Researcher: The target is the peptidoglycan binding-like domain-containing protein from Bacillota bacterium.

Target sequence: MPNTVTTPKPIIMRGDEGIFVNNLQTMLTELGYDPGPIDSMFGLQTEHAVKSFQADWGLIIDGIVNQRTWDALDRAMAGQPPPLGVVEWIKAHKLLTGALVGLGILGTYLVVKK

Starting binder sequence: QLELTPAQAARLEIRLRWGPEGDDNEENREEYFEDIRRRKGDPNYEPTEEDKRRAAEWFAREKEAFERRFAAFLASL

Computed backbone of the complex, before any changes:
């Protein structure tokens, strides 16, 4: 019987190269994120696209493609919607509206509210 | 009094800091062009005017996308 092989994909990040980076860039492009050219080189544009994907999918926004990020990419490619994350949570806390314009305004807003 | 749980505050700060690689500044332009040098295998490659134009367009698109997403986020609160 053939072995069912669930091989973890490698952790890839800024500076890495190769076929897994190419696959990542292809997935990001198909999902509507712009990783720059599909050149198998994990550069600035690819890192930004990964962070954009991570933000939308409620992952840690670190630009590092670990197994959780790979799993989310696979689900997205299969057409599954992202789980509701920080955006829906923030919707439930309307008092944060003025604080979300920027870090400087957020800090000022919190101090003034006290 | 406004109060955020630590998890709420951490996720909010991460969201607000999302995309520093998309900021159009000297450091990120140097990184952008260094990526081109790596792709060409030529550490002495000098960016062309087309390279500079493409970089500027990419940064502008990413800024607009961030602003749209952030404005939509604020409107949804």
């Amino acid at each position: 019987m053939p072995n069912t092989v669930t091989t973890p994909k490698p952790i890839i990040m800024r500076g890495d190269e190769g076929i897994f980076v190419n696959n990542l860039q292809t997935m990001l492009t198909e999902l509507g994120y712009d990783p720059g050219p599909i050149d198998s080189m994990f550069g600035l544009q690819t890192e930004h696209a990964v962070k954009s994907f991570q933000a939308d999918w409620g992952l840690i926004i670190d630009g590092i493609v670990n197994q959780r990020t790979w799993d989310a990419l696979d689900r997205a490619m299969a057409g599954q919607p992202p789980p509701l994350g920080v955006v829906e949570w923030i919707k439930a806390h309307k008092l944060l509206t003025g604080a979300l314009v920027g870090l400087g305004i957020l800090g000022t807003y919190l101090v003034v509210k006290k | 009094q406004l109060e955020l749980t630590p998890a709420q505050a951490a996720r909010l700060e991460i969201r607000l800091r999302w995309g520093p690689e998309g900021d159009d500044n000297e450091e990120n332009r140097e990184e952008y062009f260094e990526d081109i040098r790596r792709r060409k295998g030529d550490p002495n490659y000098e960016p062309t005017e087309e390279d500079k134009r493409r970089a500027a367009e990419w940064f502008a698109r990413e800024k607009e996308a961030f602003e749209r997403r952030f404005a939509a986020f604020l409107a949804s609160l």

Modeller: All structures here, and all verdicts on whether binding rises, falls or holds, are computed rather than measured.

Researcher: True or false: the binder with I to Y at position 14 and R to W at position 15 binds less tightly than the starting design.

Modeller: False; predicted binding is roughly equal, so the start remains the running best. Neither original residue holds a steady contact. Y14 reaches the target's K51 and I61, while W15 finds no lasting partner. The pose shifts, and the binder's W18 trades target S52 for H48, so gains and losses may cancel.

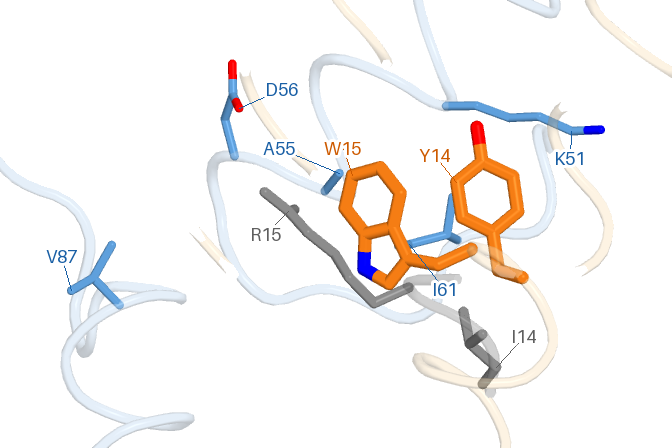
I to Y at position 14 and R to W at position 15, with old side chains gray, new ones orange, and target K51, A55, D56, I61 and V87 blue. In every panel, a dashed line is a polar contact in that particular model; a bond that most other predictions lack is treated as absent in the text.

Researcher: How does D to A at position 35 compare with the running best?

Modeller: Its predicted affinity falls far short, and it is dropped. D35 sits against target G43 and hydrogen-bonds to the backbone of L44. With alanine, no reliable bound arrangement emerges. Its methyl group cannot accept a hydrogen bond, so the substitution probably removes an anchor.

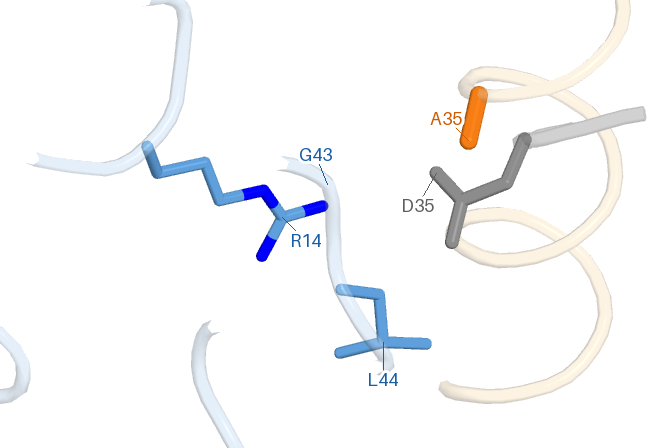
D to A at position 35, with target R14, G43 and L44.

Researcher: What's the likely effect of R to W at position 15, W to M at position 18 and G to L at position 22?

Modeller: Likely a gain in binding, and this becomes the running best. All three lie in the binder's first helix. W15 now rests on target A55 and I61. M18 keeps W18's contact with K51, gives up its backbone hydrogen bond and its contacts with S52 and A55, and adds I61. L22 covers H48, which glycine only grazed. In the shifted pose, binder R11 also hydrogen-bonds to the target's L59 backbone. Better nonpolar coverage may explain the gain, but no single substitution can take the credit.

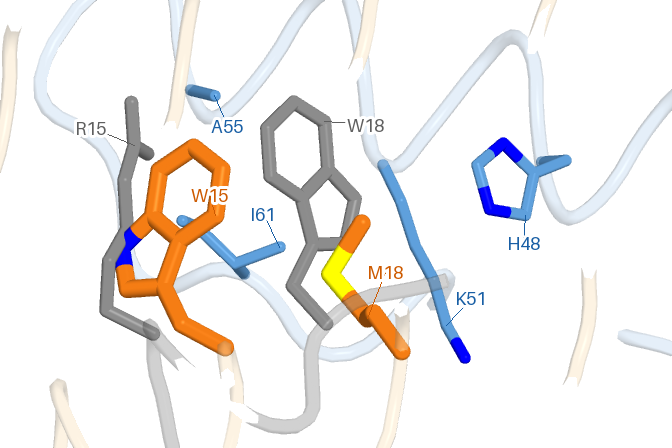
W to M at position 18 and R to W at position 15, with the old binder laid onto the new pose, near target H48, K51, A55 and I61.

Researcher: Can L to Y at position 22 with E to F at position 62 be regarded as beneficial?

Modeller: No, the pair is predicted to be strongly detrimental. Where L22 meets only target H48, Y22 also touches L44 and K51 and hydrogen-bonds to E47 and K51. F62 leans on H48 and removes a negative charge near target D34. Those contacts look favorable and do not explain the loss, though the shifted pose brings binder E21 near the like-charged target E47. Neither substitution is kept.

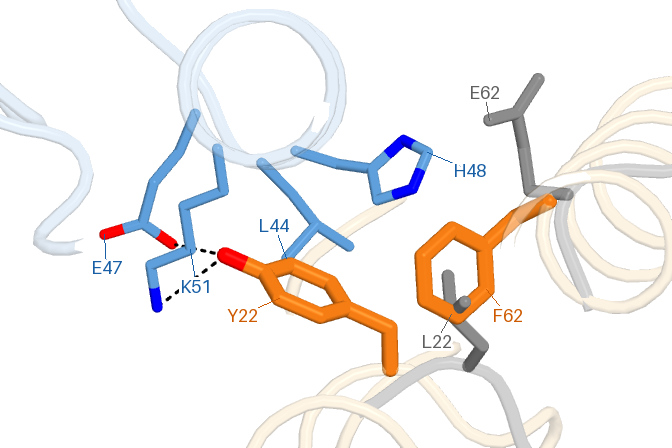
L to Y at position 22 and E to F at position 62, with the old binder laid onto the new pose, near target L44, E47, H48 and K51.

Researcher: True or false: W to Y at position 58 with A to Q at position 71 weakens binding.

Modeller: True, this design is predicted to bind less tightly and is set aside. In the third helix, W58 spans target L44, Q45 and H48. Y58 lies against only Q45, with a hydrogen bond to H48. A71 merely brushes the target, and Q71 has no steady contact. The smaller ring is a plausible cause, though this design cannot separate the two.

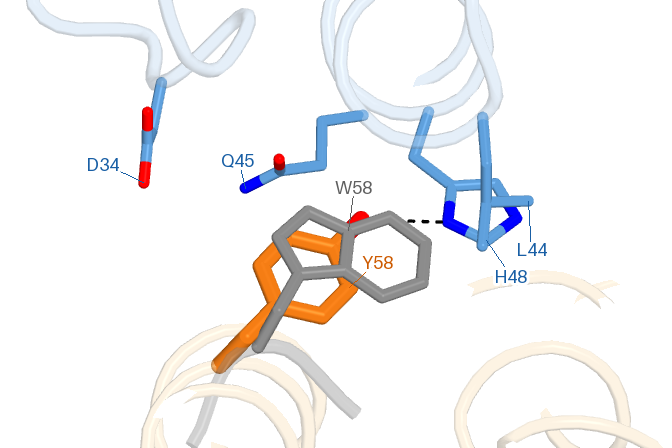
W to Y at position 58, with target D34, L44, Q45 and H48.

Researcher: How does D to I at position 23 compare in affinity?

Modeller: It is predicted to fall far below the running best, which stands. Neither residue steadily touches the target, so the effect seems indirect. The pose moves: despite new contacts elsewhere, binder R11 loses target L59 and I61, and W15 loses A55. The contacts do not show why.

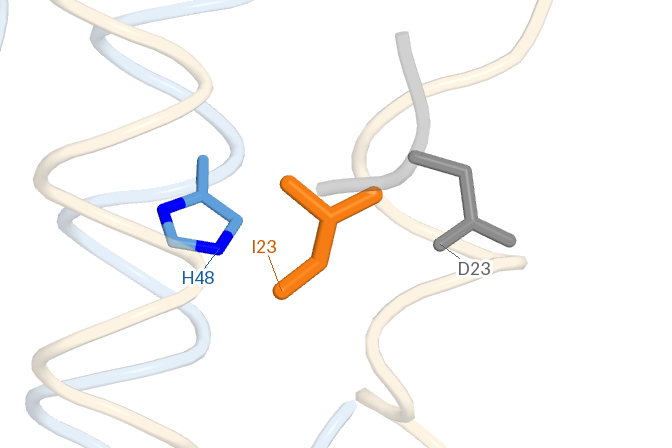
D to I at position 23, with the old binder laid onto the new pose, and target H48.

Researcher: What's the likely effect of W to L at position 58?

Modeller: Likely a large loss in binding, so W58 stays. The ring's contacts with target L44, Q45 and H48 give way to a complex with no dependable pose. Leucine is hydrophobic too, which suggests this site needs a broad, flat surface as well.

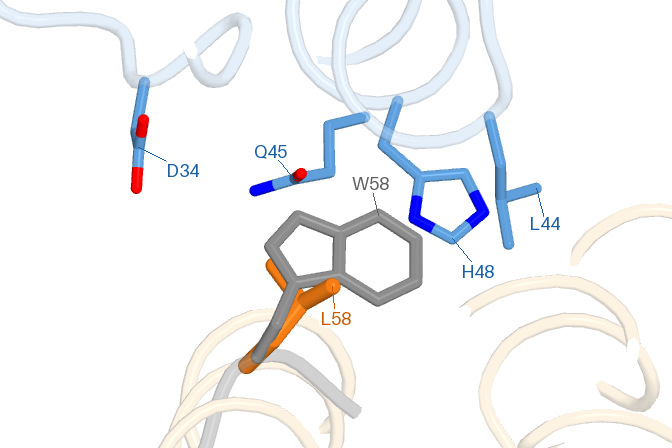
W to L at position 58, with target D34, L44, Q45 and H48.

Researcher: Is I to Y at position 14 with E to K at position 67 beneficial?

Modeller: No, it is predicted to be inconsequential, and neither is adopted. The pose shifts, but Y14 touches target I61 just as I14 does. E67 only skims target V101 and K67 has no steady partner, so the charge reversal seems peripheral.

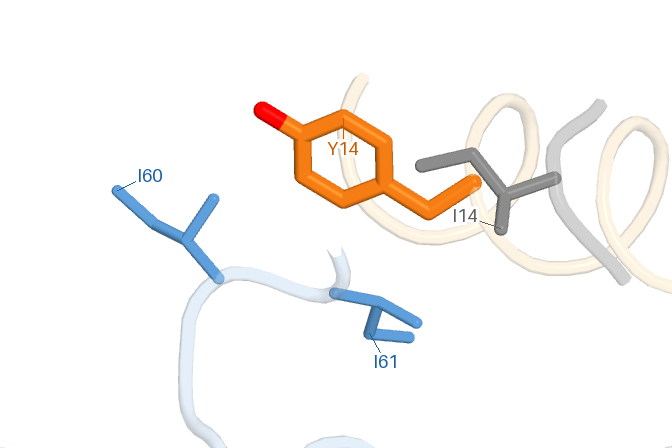
I to Y at position 14, with target I60 and I61.

Researcher: True or false: combining I to Y at position 14, D to I at position 23 and E to A at position 34 weakens binding.

Modeller: True, predicted binding is weaker, and the running best stands. Y14 extends beyond target I61 to K51, S52 and A55, hydrogen-bonding to S52. Binder positions 23 and 34 make no steady contact before or after. However, R11 and W15 lose the same contacts as with I23 alone, which points toward that substitution without proving it responsible.

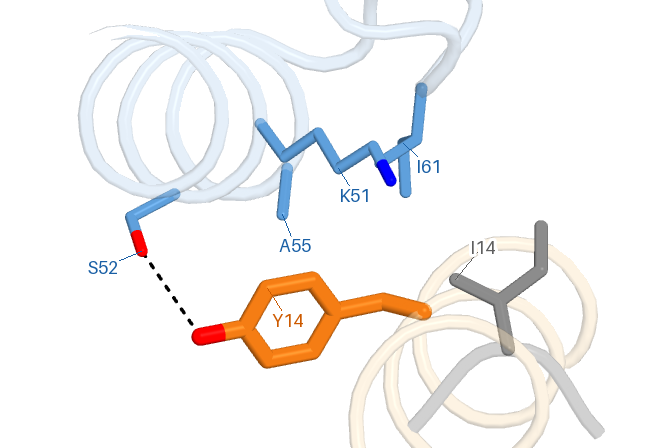
I to Y at position 14, with target K51, S52, A55 and I61.

Researcher: How does a design with D to E at position 35, R to Q at position 39 and A to R at position 71 compare?

Modeller: It falls far short in the predictions, has no trustworthy pose, and is discarded. In the running best, D35 pairs with target R14 besides bonding to the L44 backbone, and R39 forms a salt bridge with target D39 while lying along P37 and M41. Glutamate may be too long for the backbone bond, and glutamine lacks the charge for a salt bridge. Position 71 was scarcely in contact, but the blame cannot be apportioned.

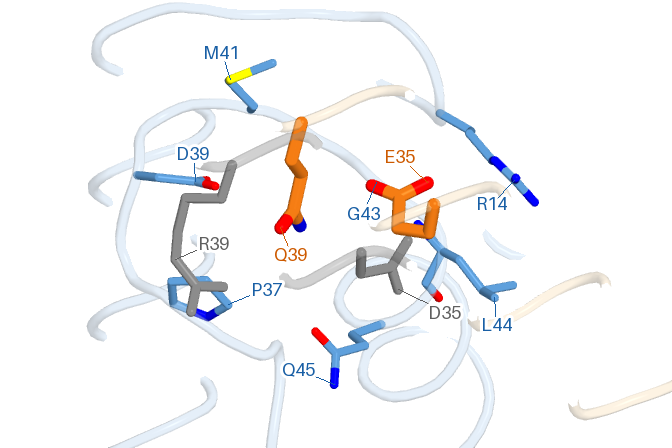
D to E at position 35 and R to Q at position 39, with target R14, P37, D39, M41, G43, L44 and Q45.

Researcher: What's the likely effect of W to Y at position 58 alone?

Modeller: Likely a loss in binding, so it is not kept. Y58 retains target Q45 but loses L44 and H48. This substitution is therefore enough to lower predicted affinity without Q71.

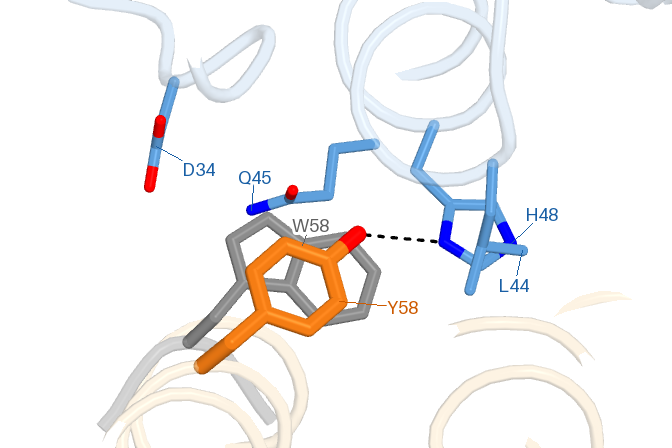
W to Y at position 58, with target D34, L44, Q45 and H48.

Researcher: Can I to Y at position 14 with P to K at position 20 be regarded as beneficial?

Modeller: Yes, it is predicted to be beneficial, and becomes the running best. Y14 keeps target I61 and adds the neighboring loop residues I60 and D62. Neither P20 nor K20 steadily touches the target, though removing a proline may steady the first helix. Earlier designs with Y14 brought no gain, so I would credit only the pair.

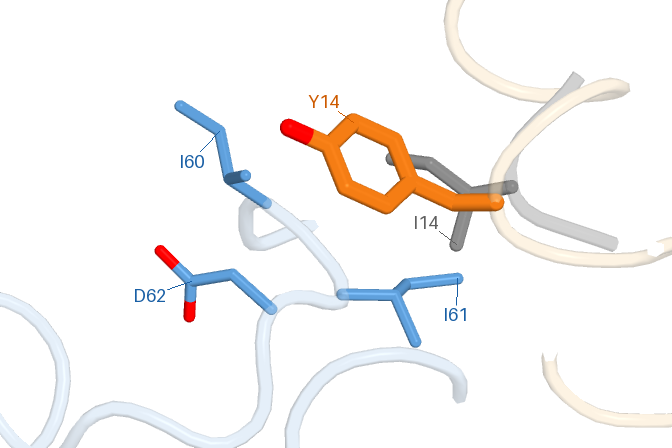
I to Y at position 14, with the old binder laid onto the new pose, near target I60, I61 and D62.

Researcher: True or false: W to Y at position 58 weakens this new running best.

Modeller: True, it is predicted to bind less tightly, and tryptophan remains. Y58 holds target L44 and Q45 this time, but not H48, and the shifted pose takes binder R11 off target I61. No Y58 design reproduces tryptophan's close fit against H48, which may be the shared weakness.

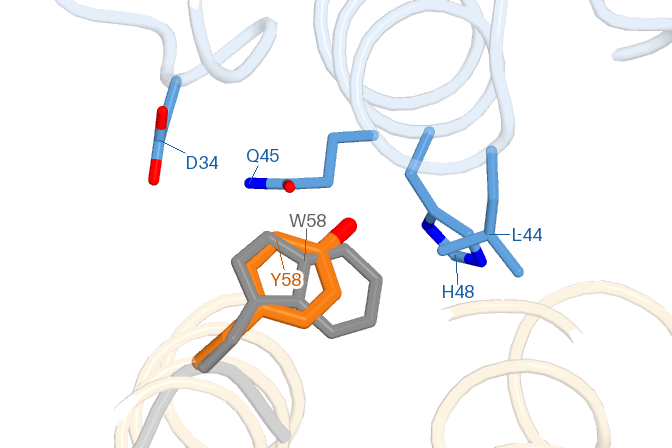
W to Y at position 58, with target D34, L44, Q45 and H48.

Researcher: How does R to E at position 69 compare with the running best?

Modeller: Its predicted affinity is far lower, so R69 stays. The arginine forms a salt bridge with target D56, whereas the glutamate design finds no convincing pose. Reversing the charge presumably turns attraction into repulsion.

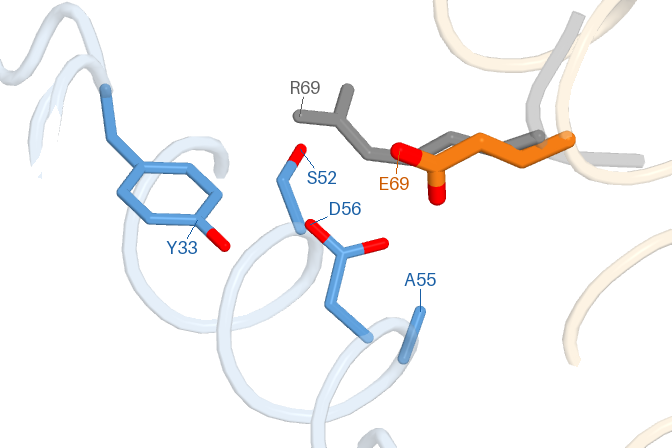
R to E at position 69, with the variant laid onto the earlier design's pose, near target Y33, S52, A55 and D56.

Researcher: What's the likely effect of E to K at position 3, D to N at position 35 and R to K at position 38?

Modeller: Likely a large loss in binding, with no credible pose, and none is retained. In the running best, E3 pairs with target K113, D35 with R14, and R38 with E17. R38 also hydrogen-bonds to the target backbone at G15, D16 and F42. K3 reverses a charge, N35 removes one, and K38 lacks arginine's wide array of hydrogen-bond donors. Any of these could contribute.

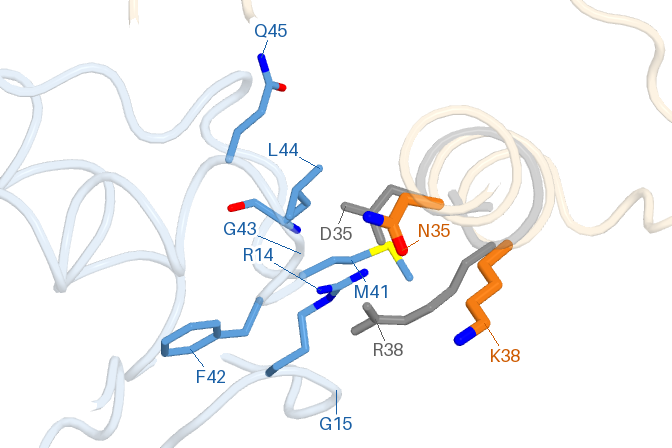
D to N at position 35 and R to K at position 38, with the variant laid onto the earlier design's pose, near target R14, G15, M41, F42, G43, L44 and Q45.

Researcher: Is E to A at position 34 beneficial by itself?

Modeller: Yes, predicted binding improves, and it is carried forward. Neither residue has a steady target contact. Elsewhere, binder N25 gains target L44 and W58 hydrogen-bonds to the backbone of target D34, while Y14 loses D62, and D35 and W58 no longer nestle against L44. Alanine may stabilize the second helix, which carries D35, R38 and R39, but the contacts do not establish that.

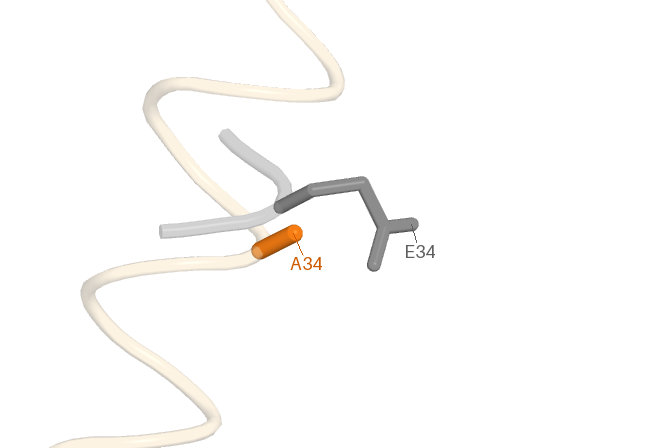
E to A at position 34, with no target residue close enough to be drawn.

Researcher: Which design is best overall?

Modeller: That last one, carrying Y14, W15, M18, K20, L22 and A34. It is predicted to bind far better than the start, with a confidently modelled interface.

Final sequence: QLELTPAQAARLEYWLRMGKELDDNEENREEYFADIRRRKGDPNYEPTEEDKRRAAEWFAREKEAFERRFAAFLASL

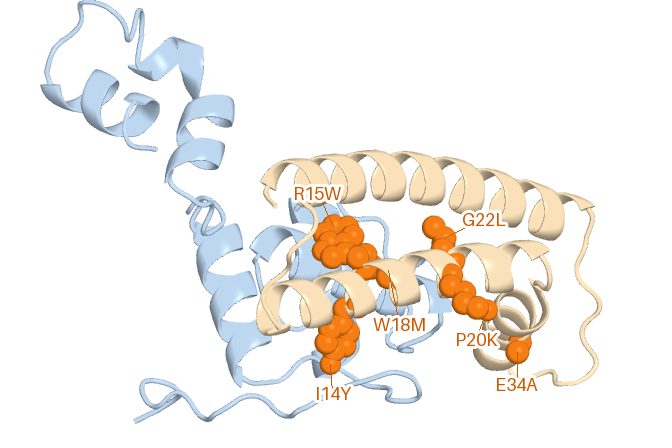
The whole final complex, with the target pale blue, the binder pale orange and side chains that differ from the start as orange spheres.

Researcher: What does this target want from a binder?

Modeller: The predictions favor nonpolar coverage of target I60, I61, A55 and H48, supplied together by binder Y14, W15, M18 and L22, with R11 bonding to the target backbone nearby. At position 58 they favor tryptophan, lying across target Q45 and H48, over tyrosine or leucine.

They also favor matched charges. Binder D35 meets target R14 and the L44 backbone, and every design replacing it fares far worse. Binder R38, R39, R61 and R69 pair with target E17, D39, D34 and D56 respectively, though only R69 is tested alone.

The predictions argue against shrinking W58, replacing D35, reversing R69's charge, or combining aromatics at positions 22 and 62. Positions without target contacts need care too: alanine is favored at binder position 34, while isoleucine at 23 is strongly disfavored.